A helical minibinder against a universal stress protein

A histidine on a loop of the target, directly after an arginine, was the most distinctive residue of this site, with side chains from both binder helices gathered around it. The target was a universal stress protein from Rhodospirillales, possibly a single domain of it, and the binder had 63 residues. All structures described here, and every gain, loss or tie in binding, were computed rather than measured.

Target sequence: MFKTIVVPTDGSVHSKKAIDLAADIADKYDARLIIVHVLMRHASESELEAVCKEIKMPESLAKKFEEMREAFVEMATASPEPGPLFISVPDEILIEVGNLILENARLRAESNGAKDITTQILDGAPAEKIIAIAEKENANLIVMGSRGLGNLAGLLMGSVSHKVSHLSSCTCVTVK

Starting binder: MSRRTKLRILKAIKSQVKKDIRHVRNNRDFMDDDEAERLLDNYSRLLRMIRRDIAKLEREIRQ

Predicted structure:
Amino acid sequence: MFKTIVVPTDGSVHSKKAIDLAADIADKYDARLIIVHVLMRHASESELEAVCKEIKMPESLAKKFEEMREAFVEMATASPEPGPLFISVPDEILIEVGNLILENARLRAESNGAKDITTQILDGAPAEKIIAIAEKENANLIVMGSRGLGNLAGLLMGSVSHKVSHLSSCTCVTVK
Amino acid sequence: MSRRTKLRILKAIKSQVKKDIRHVRNNRDFMDDDEAERLLDNYSRLLRMIRRDIAKLEREIRQ
Repeated sequence: MFKTIVVPTDGSVHSKKAIDLAADIADKYDARLIIVHVLMRHASESELEAVCKEIKMPESLAKKFEEMREAFVEMATASPEPGPLFISVPDEILIEVGNLILENARLRAESNGAKDITTQILDGAPAEKIIAIAEKENANLIVMGSRGLGNLAGLLMGSVSHKVSHLSSCTCVTVK
Repeated sequence: MSRRTKLRILKAIKSQVKKDIRHVRNNRDFMDDDEAERLLDNYSRLLRMIRRDIAKLEREIRQ
């Protein structure tokens, strides 16, 4: 019997599939659904672009992202140092994006029949924070997407789901 | 974008880079060593680039 289900989400297609599955299970078993988002620190430029494409943002937030990206591009173009750079995104912006991702996930879970839903932002190493919240809440199931935003992020996101599956004592399902 | 606006944005990013370096160090035990080293190397390079651009903008504004 499932009582509590944890579902990490980054707003990606695969995480949306994980929300759908978890919500269906929660509806069937009258389980509590905990939807979590780990702040996307250390994101590459391509991951940030994927956020803009896959997550429908309000105009004001999209403008903040674009201004930040423009300043980074101008600086990187003028630099003699080669290679890709990861952009540091201010905490305020990460939290705004995280709240949007969680609100969309909550609405999606509700539309799939889940009734008892909690959302939470987490900050830290993704696999460690997902395992910790599952332990804290005595979760019976973790449902995760197999890939992250924009498929390029999935290379790193695959390692998060792998670590969670390997290290957690909780039953884990990876959705493809 | 005006020089003053760009300066404010770069200073905000600089402050965040410092926070991100601390975040990597504080969470190092939960990261792959290769991942942590790449992130720290990236942020060191980014911080140097930002400091150069800020100094340049501050000189240009004073003129």

The histidine was H42. Beside it ran a long target loop, S79 to P90, followed by D91, and nearby lay a helix bearing E67, E74 and M75. Each mutant was compared with the baseline, the best design up to that point. Mutated positions always belong to the binder.

K19→N: predicted binding deteriorated versus the starting design. K19, on helix 1, had formed a salt bridge with target D91. The shorter, neutral asparagine only grazed that aspartate, so the lost charge pair was the likely cost.

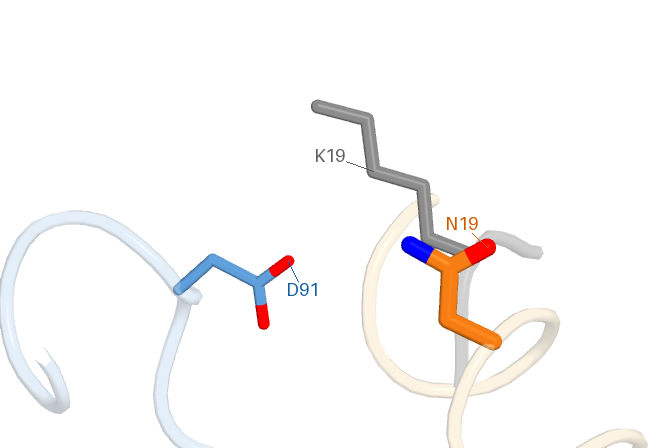
K19→N beside target D91, with the old side chain gray, the new one orange and target residues blue. These views use one predicted model apiece and draw its polar contacts as dashes; the description keeps to bonds found in a majority of the models.

The I13→K/L46→F mutant was predicted to be a far weaker binder than the baseline. I13 on helix 1 had brushed target M68 and S88, while L46 on helix 2 had rested against target F72. The mutant could not be placed reliably, so it is unclear whether the new charge, the bulkier ring or both were responsible.

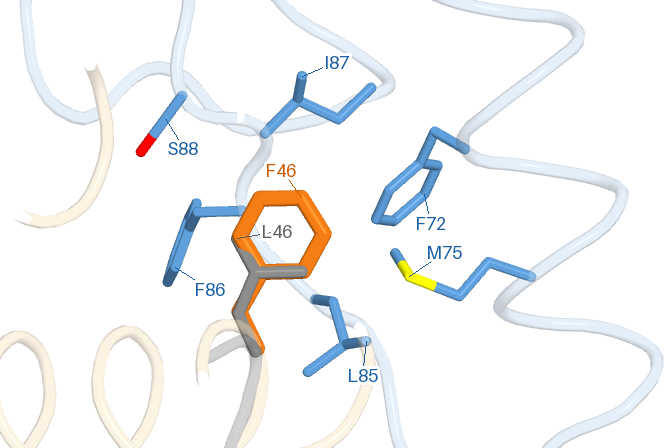
L46→F laid onto the earlier design's pose, with target F72, M75 and L85 to S88.

With V17→T, binding was expected to increase. The valine on helix 1 had made only glancing contact with target S88. Threonine has nearly the same shape but carries a hydroxyl, which hydrogen-bonded to the serine and plausibly explained the gain. This mutant became the baseline.

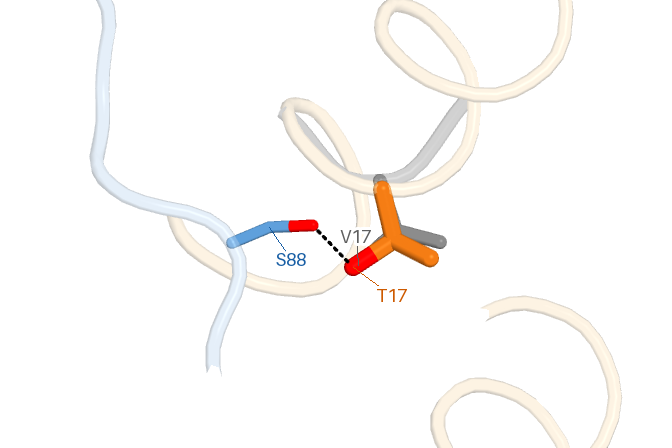
V17→T beside target S88.

Y43→F: modelled binding declined. The tyrosine on helix 2 had lain against target H42 and F86 and hydrogen-bonded to the histidine. Phenylalanine still touched H42 but lost that bond and the F86 contact, and binder H23 and L39 also gave up contacts there. The hydroxyl may have helped seat this cluster.

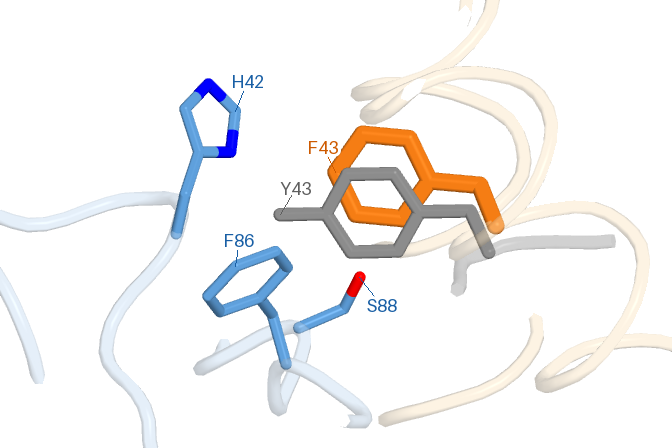
Y43→F with target H42, F86 and S88.

Against the baseline, Q16→I/F30→M was computed to be much the weaker binder. Q16 on helix 1 had lain along target S88, V89 and P90 and hydrogen-bonded to both backbone and side chain of D91. Isoleucine kept the packing on S88 to P90 but could make neither bond. In the binder's loop, methionine retained F30's contacts with target A125 and E128 and added a backbone hydrogen bond to K163. Position 16 was the likelier culprit, though the mutations were not separated.

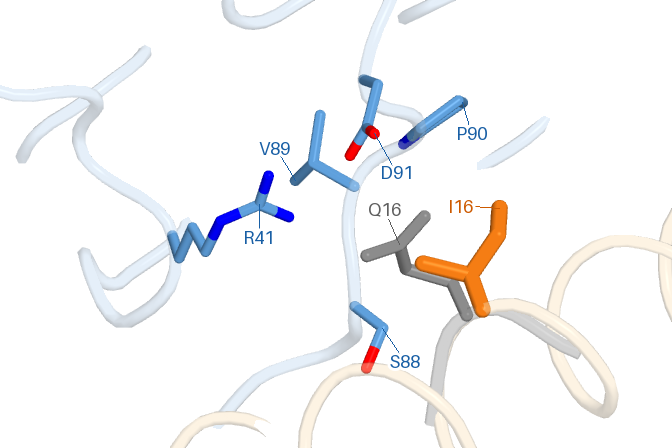
Q16→I with target R41 and S88 to D91.

With F30→A/Y43→E, predicted binding fell sharply, and no dependable pose emerged. The pair removed the aromatic rings that had covered target A125 and E128, and H42 and F86. Alanine is small and glutamate a poor partner for a phenyl ring, so either could have contributed.

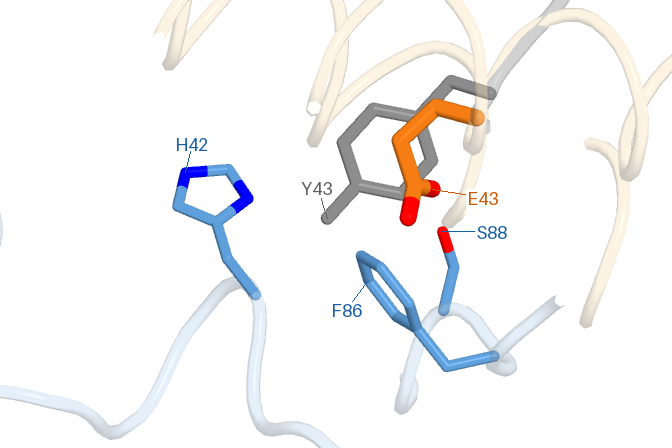
Y43→E laid onto the earlier design's pose, with target H42, F86 and S88.

I13→N/Q16→N: predicted binding deteriorated greatly. I13 had leaned on target I87 in the baseline, whereas N13 found no lasting partner. N16, a methylene shorter than glutamine, lost D91 and made only a backbone hydrogen bond to S88. The binder shifted, and its K6 salt bridge to target E74 broke. Both a nonpolar contact and polar reach had gone, and the blame could not be divided.

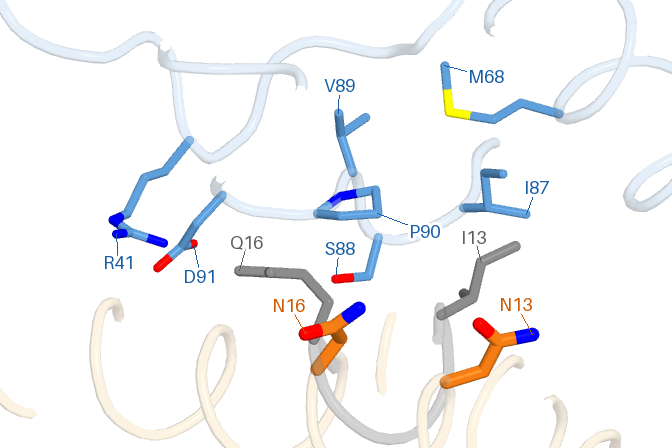
Q16→N and I13→N with target R41, M68 and I87 to D91.

The L10→R mutant was predicted to bind about as well as the baseline. Leucine on helix 1 had just skimmed target A71 and M75. Arginine lay against both and formed a salt bridge with E74, which binder K6 already engaged. These added contacts brought no evident benefit, and the mutation was not kept.

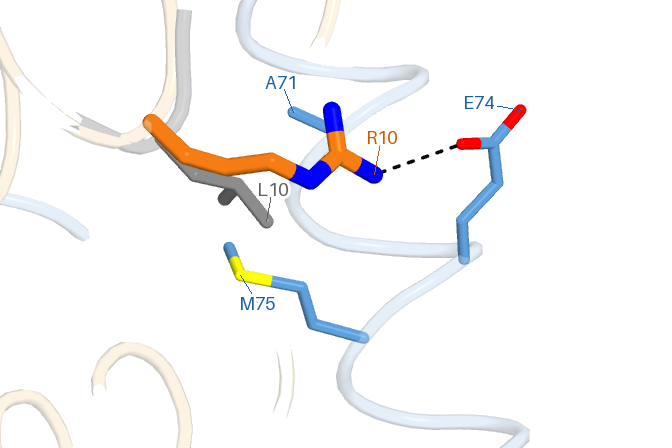
L10→R with target A71, E74 and M75.

With M49→L/D53→M, binding was expected to stay level. On helix 2, M49 had spanned target M75, A76, E81 and L85, while leucine reached only M75 and S79. M53 kept the aspartate's contact with M75 and added E74. A loss may have offset a gain, or neither mattered much. The baseline stood.

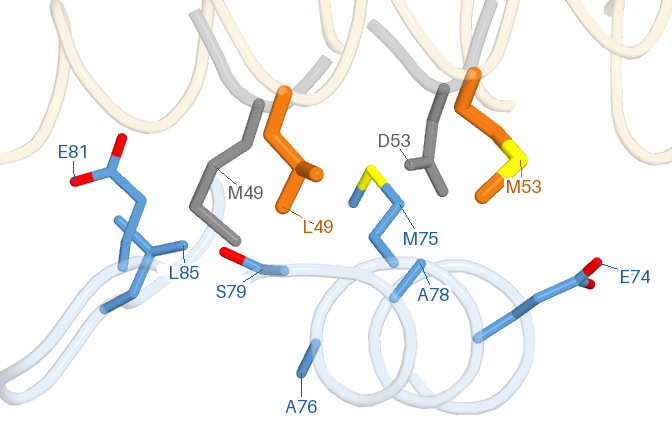
M49→L and D53→M with target E74, M75, A76, A78, S79, E81 and L85.

L46→K: modelled binding dropped steeply. The leucine had sat against target I87. Lysine instead lay against F72 and F86 and hydrogen-bonded to the F86 backbone, while binder I13 also lost I87. One hydrogen bond was probably poor compensation for putting a charge among hydrophobic side chains.

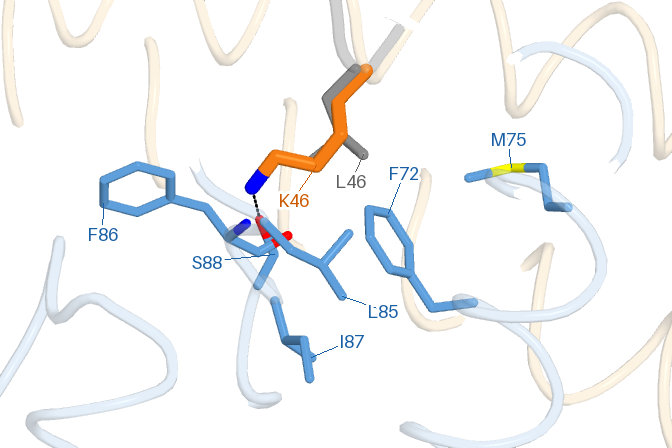
L46→K with target F72, M75 and L85 to S88.

Versus the baseline, Q16→R/K19→R was predicted to be a far weaker binder. R19 preserved the salt bridge to target D91. R16 hydrogen-bonded to the backbone of R41 and V89 but lost glutamine's bonds to D91. Both arginines came close to the positive charge of target R41, suggesting repulsion, and the bond from binder T17 to S88 disappeared.

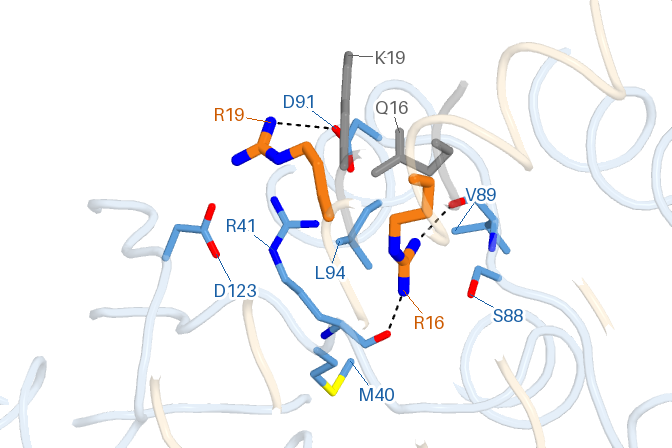
Q16→R and K19→R with target M40, R41, S88, V89, D91, L94 and D123.

With I13→L/R52→W, computed binding decreased markedly. Leucine gave up the contact with target I87 and scarcely reached S88. On helix 2, tryptophan traded R52's salt bridge to target E81 for contact with A78. Either loss might have mattered.

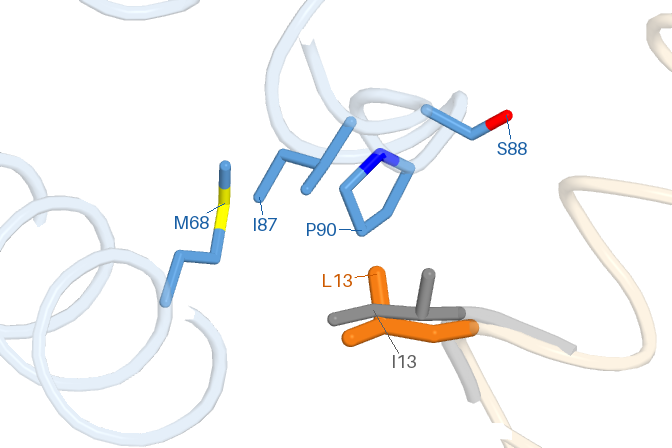
I13→L with target M68, I87, S88 and P90.

Q16→R: predicted binding deteriorated severely, showing that this mutation could do the damage without R19. The arginine formed a salt bridge with target D91 in place of glutamine's hydrogen bonds, but again sat near R41. Binder I13 lost I87 and T17 lost its bond to S88. A long cation apparently fitted poorly here, even with an acid in reach.

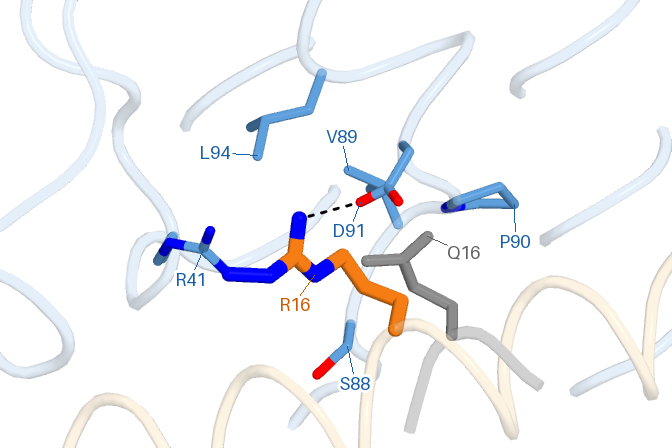
Q16→R with target R41, S88 to D91 and L94.

The D53→I mutant was modelled as roughly the baseline's equal. Aspartate had rested on target M75, and isoleucine made only slight contact with M75 and A78. Simply swapping the charge for a nonpolar group seemed to achieve little, and it was not retained.

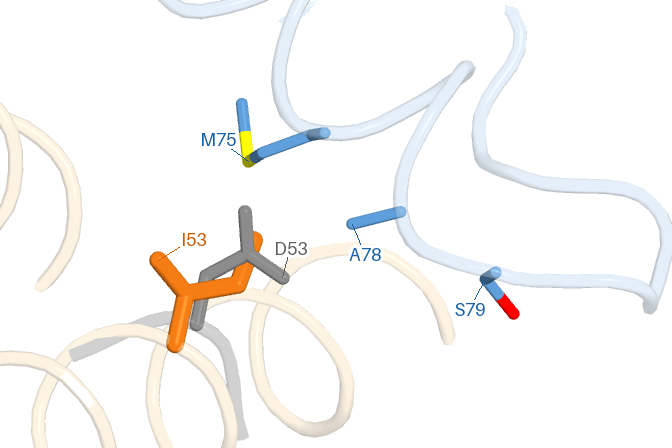
D53→I with target M75, A78 and S79.

With Y43→H/R45→K, binding was expected to hold steady. Histidine kept target F86 but lost H42. On helix 2, R45 had hydrogen-bonded to the backbone of target P82 and P84 and touched L85, whereas lysine lay against G83 and P84. Binder N42 gained a bond to the L85 backbone, while T17 lost its bond to S88. The contacts did not readily explain the tie, but neither hydroxyl bond, from Y43 or T17, was indispensable in this setting. The baseline was unchanged.

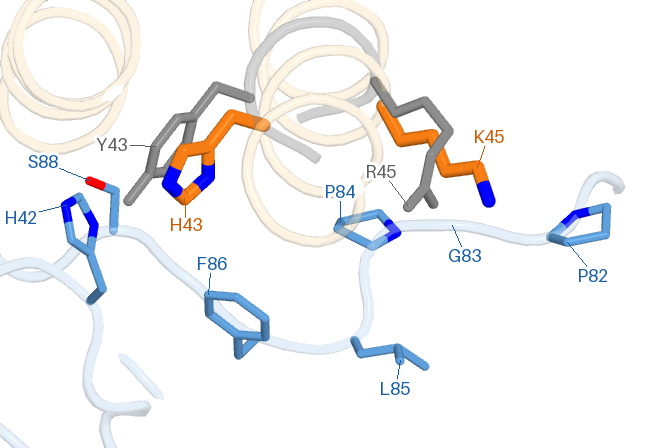
R45→K and Y43→H with target H42, P82 to F86 and S88.

K6→R/L46→K: predicted binding fell far below the baseline. R6 on helix 1 maintained the salt bridge to target E74 and added some packing. K46 again left I87 for F72 and the F86 backbone. Since L46→K alone had been similarly costly, it probably accounted for this result.

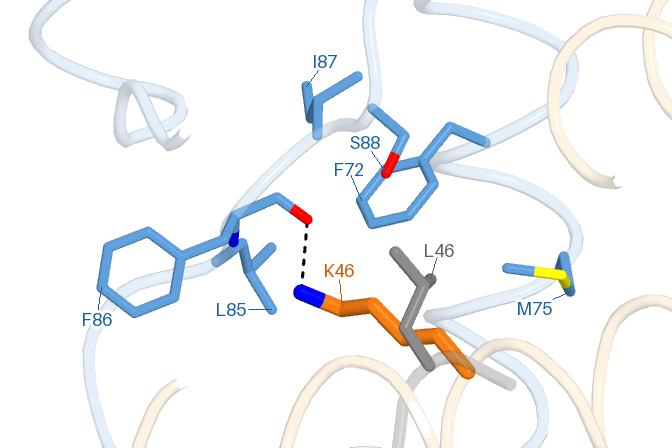
L46→K with target F72, M75 and L85 to S88.

The I13→L/D53→E mutant was predicted to be the weaker binder relative to the baseline. Leucine again lost target I87, this time settling against S88, and glutamate hardly engaged M75 or A78. Every mutant that replaced I13 had fared worse, which hinted that its branched shape suited I87, although it was never changed alone.

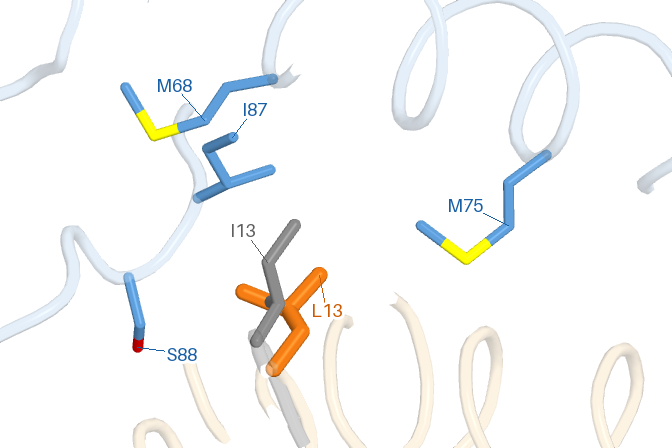
I13→L with target M68, M75, I87 and S88.

With T5→K/D53→Y, binding was expected to increase. T5 on helix 1 had had no consistent partner, and lysine formed a salt bridge with target E67, albeit near the like charge of K63. Where aspartate had touched only M75, tyrosine spread across E74, M75 and A78 and hydrogen-bonded to E74. A ring with a polar tip might offer more than the other residues tried there, but the gain could not be assigned to either mutation. Both were kept.

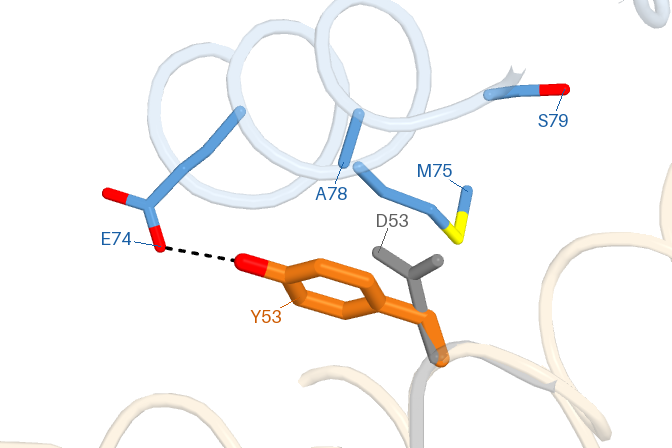
D53→Y with target E74, M75, A78 and S79.

That mutant, carrying T5→K/V17→T/D53→Y, was the best overall. It was predicted to bind better than the starting design, with a confidently modelled interface.

Final binder: MSRRKKLRILKAIKSQTKKDIRHVRNNRDFMDDDEAERLLDNYSRLLRMIRRYIAKLEREIRQ

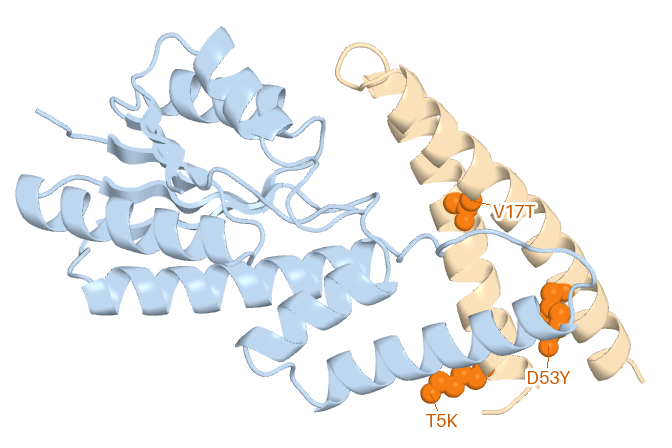
The final complex, with the target pale blue, the binder pale orange and side chains that differ from the start as orange spheres.

The predictions favored a binder that met the target's I87 to D91 stretch closely: glutamine at 16 to hydrogen-bond with D91, a cation at 19 to pair with it, and threonine at 17 beside S88. Against target I87 they favored leucine at 46 and, less certainly, isoleucine at 13. Near target H42 and F86, position 43 did best with a polar aromatic, tyrosine or, alongside K45, histidine. Binder D20, H23 and N42 also lined the interface but went untested.

Along the target's acidic helix, the predictions favored lysine at 5 together with tyrosine at 53, while positions 10, 45 and 49 appeared tolerant. They argued against lysine at 46, arginine at 16 beside target R41, asparagine at 19 and phenylalanine at 43. An extra salt bridge did not by itself ensure better predicted binding.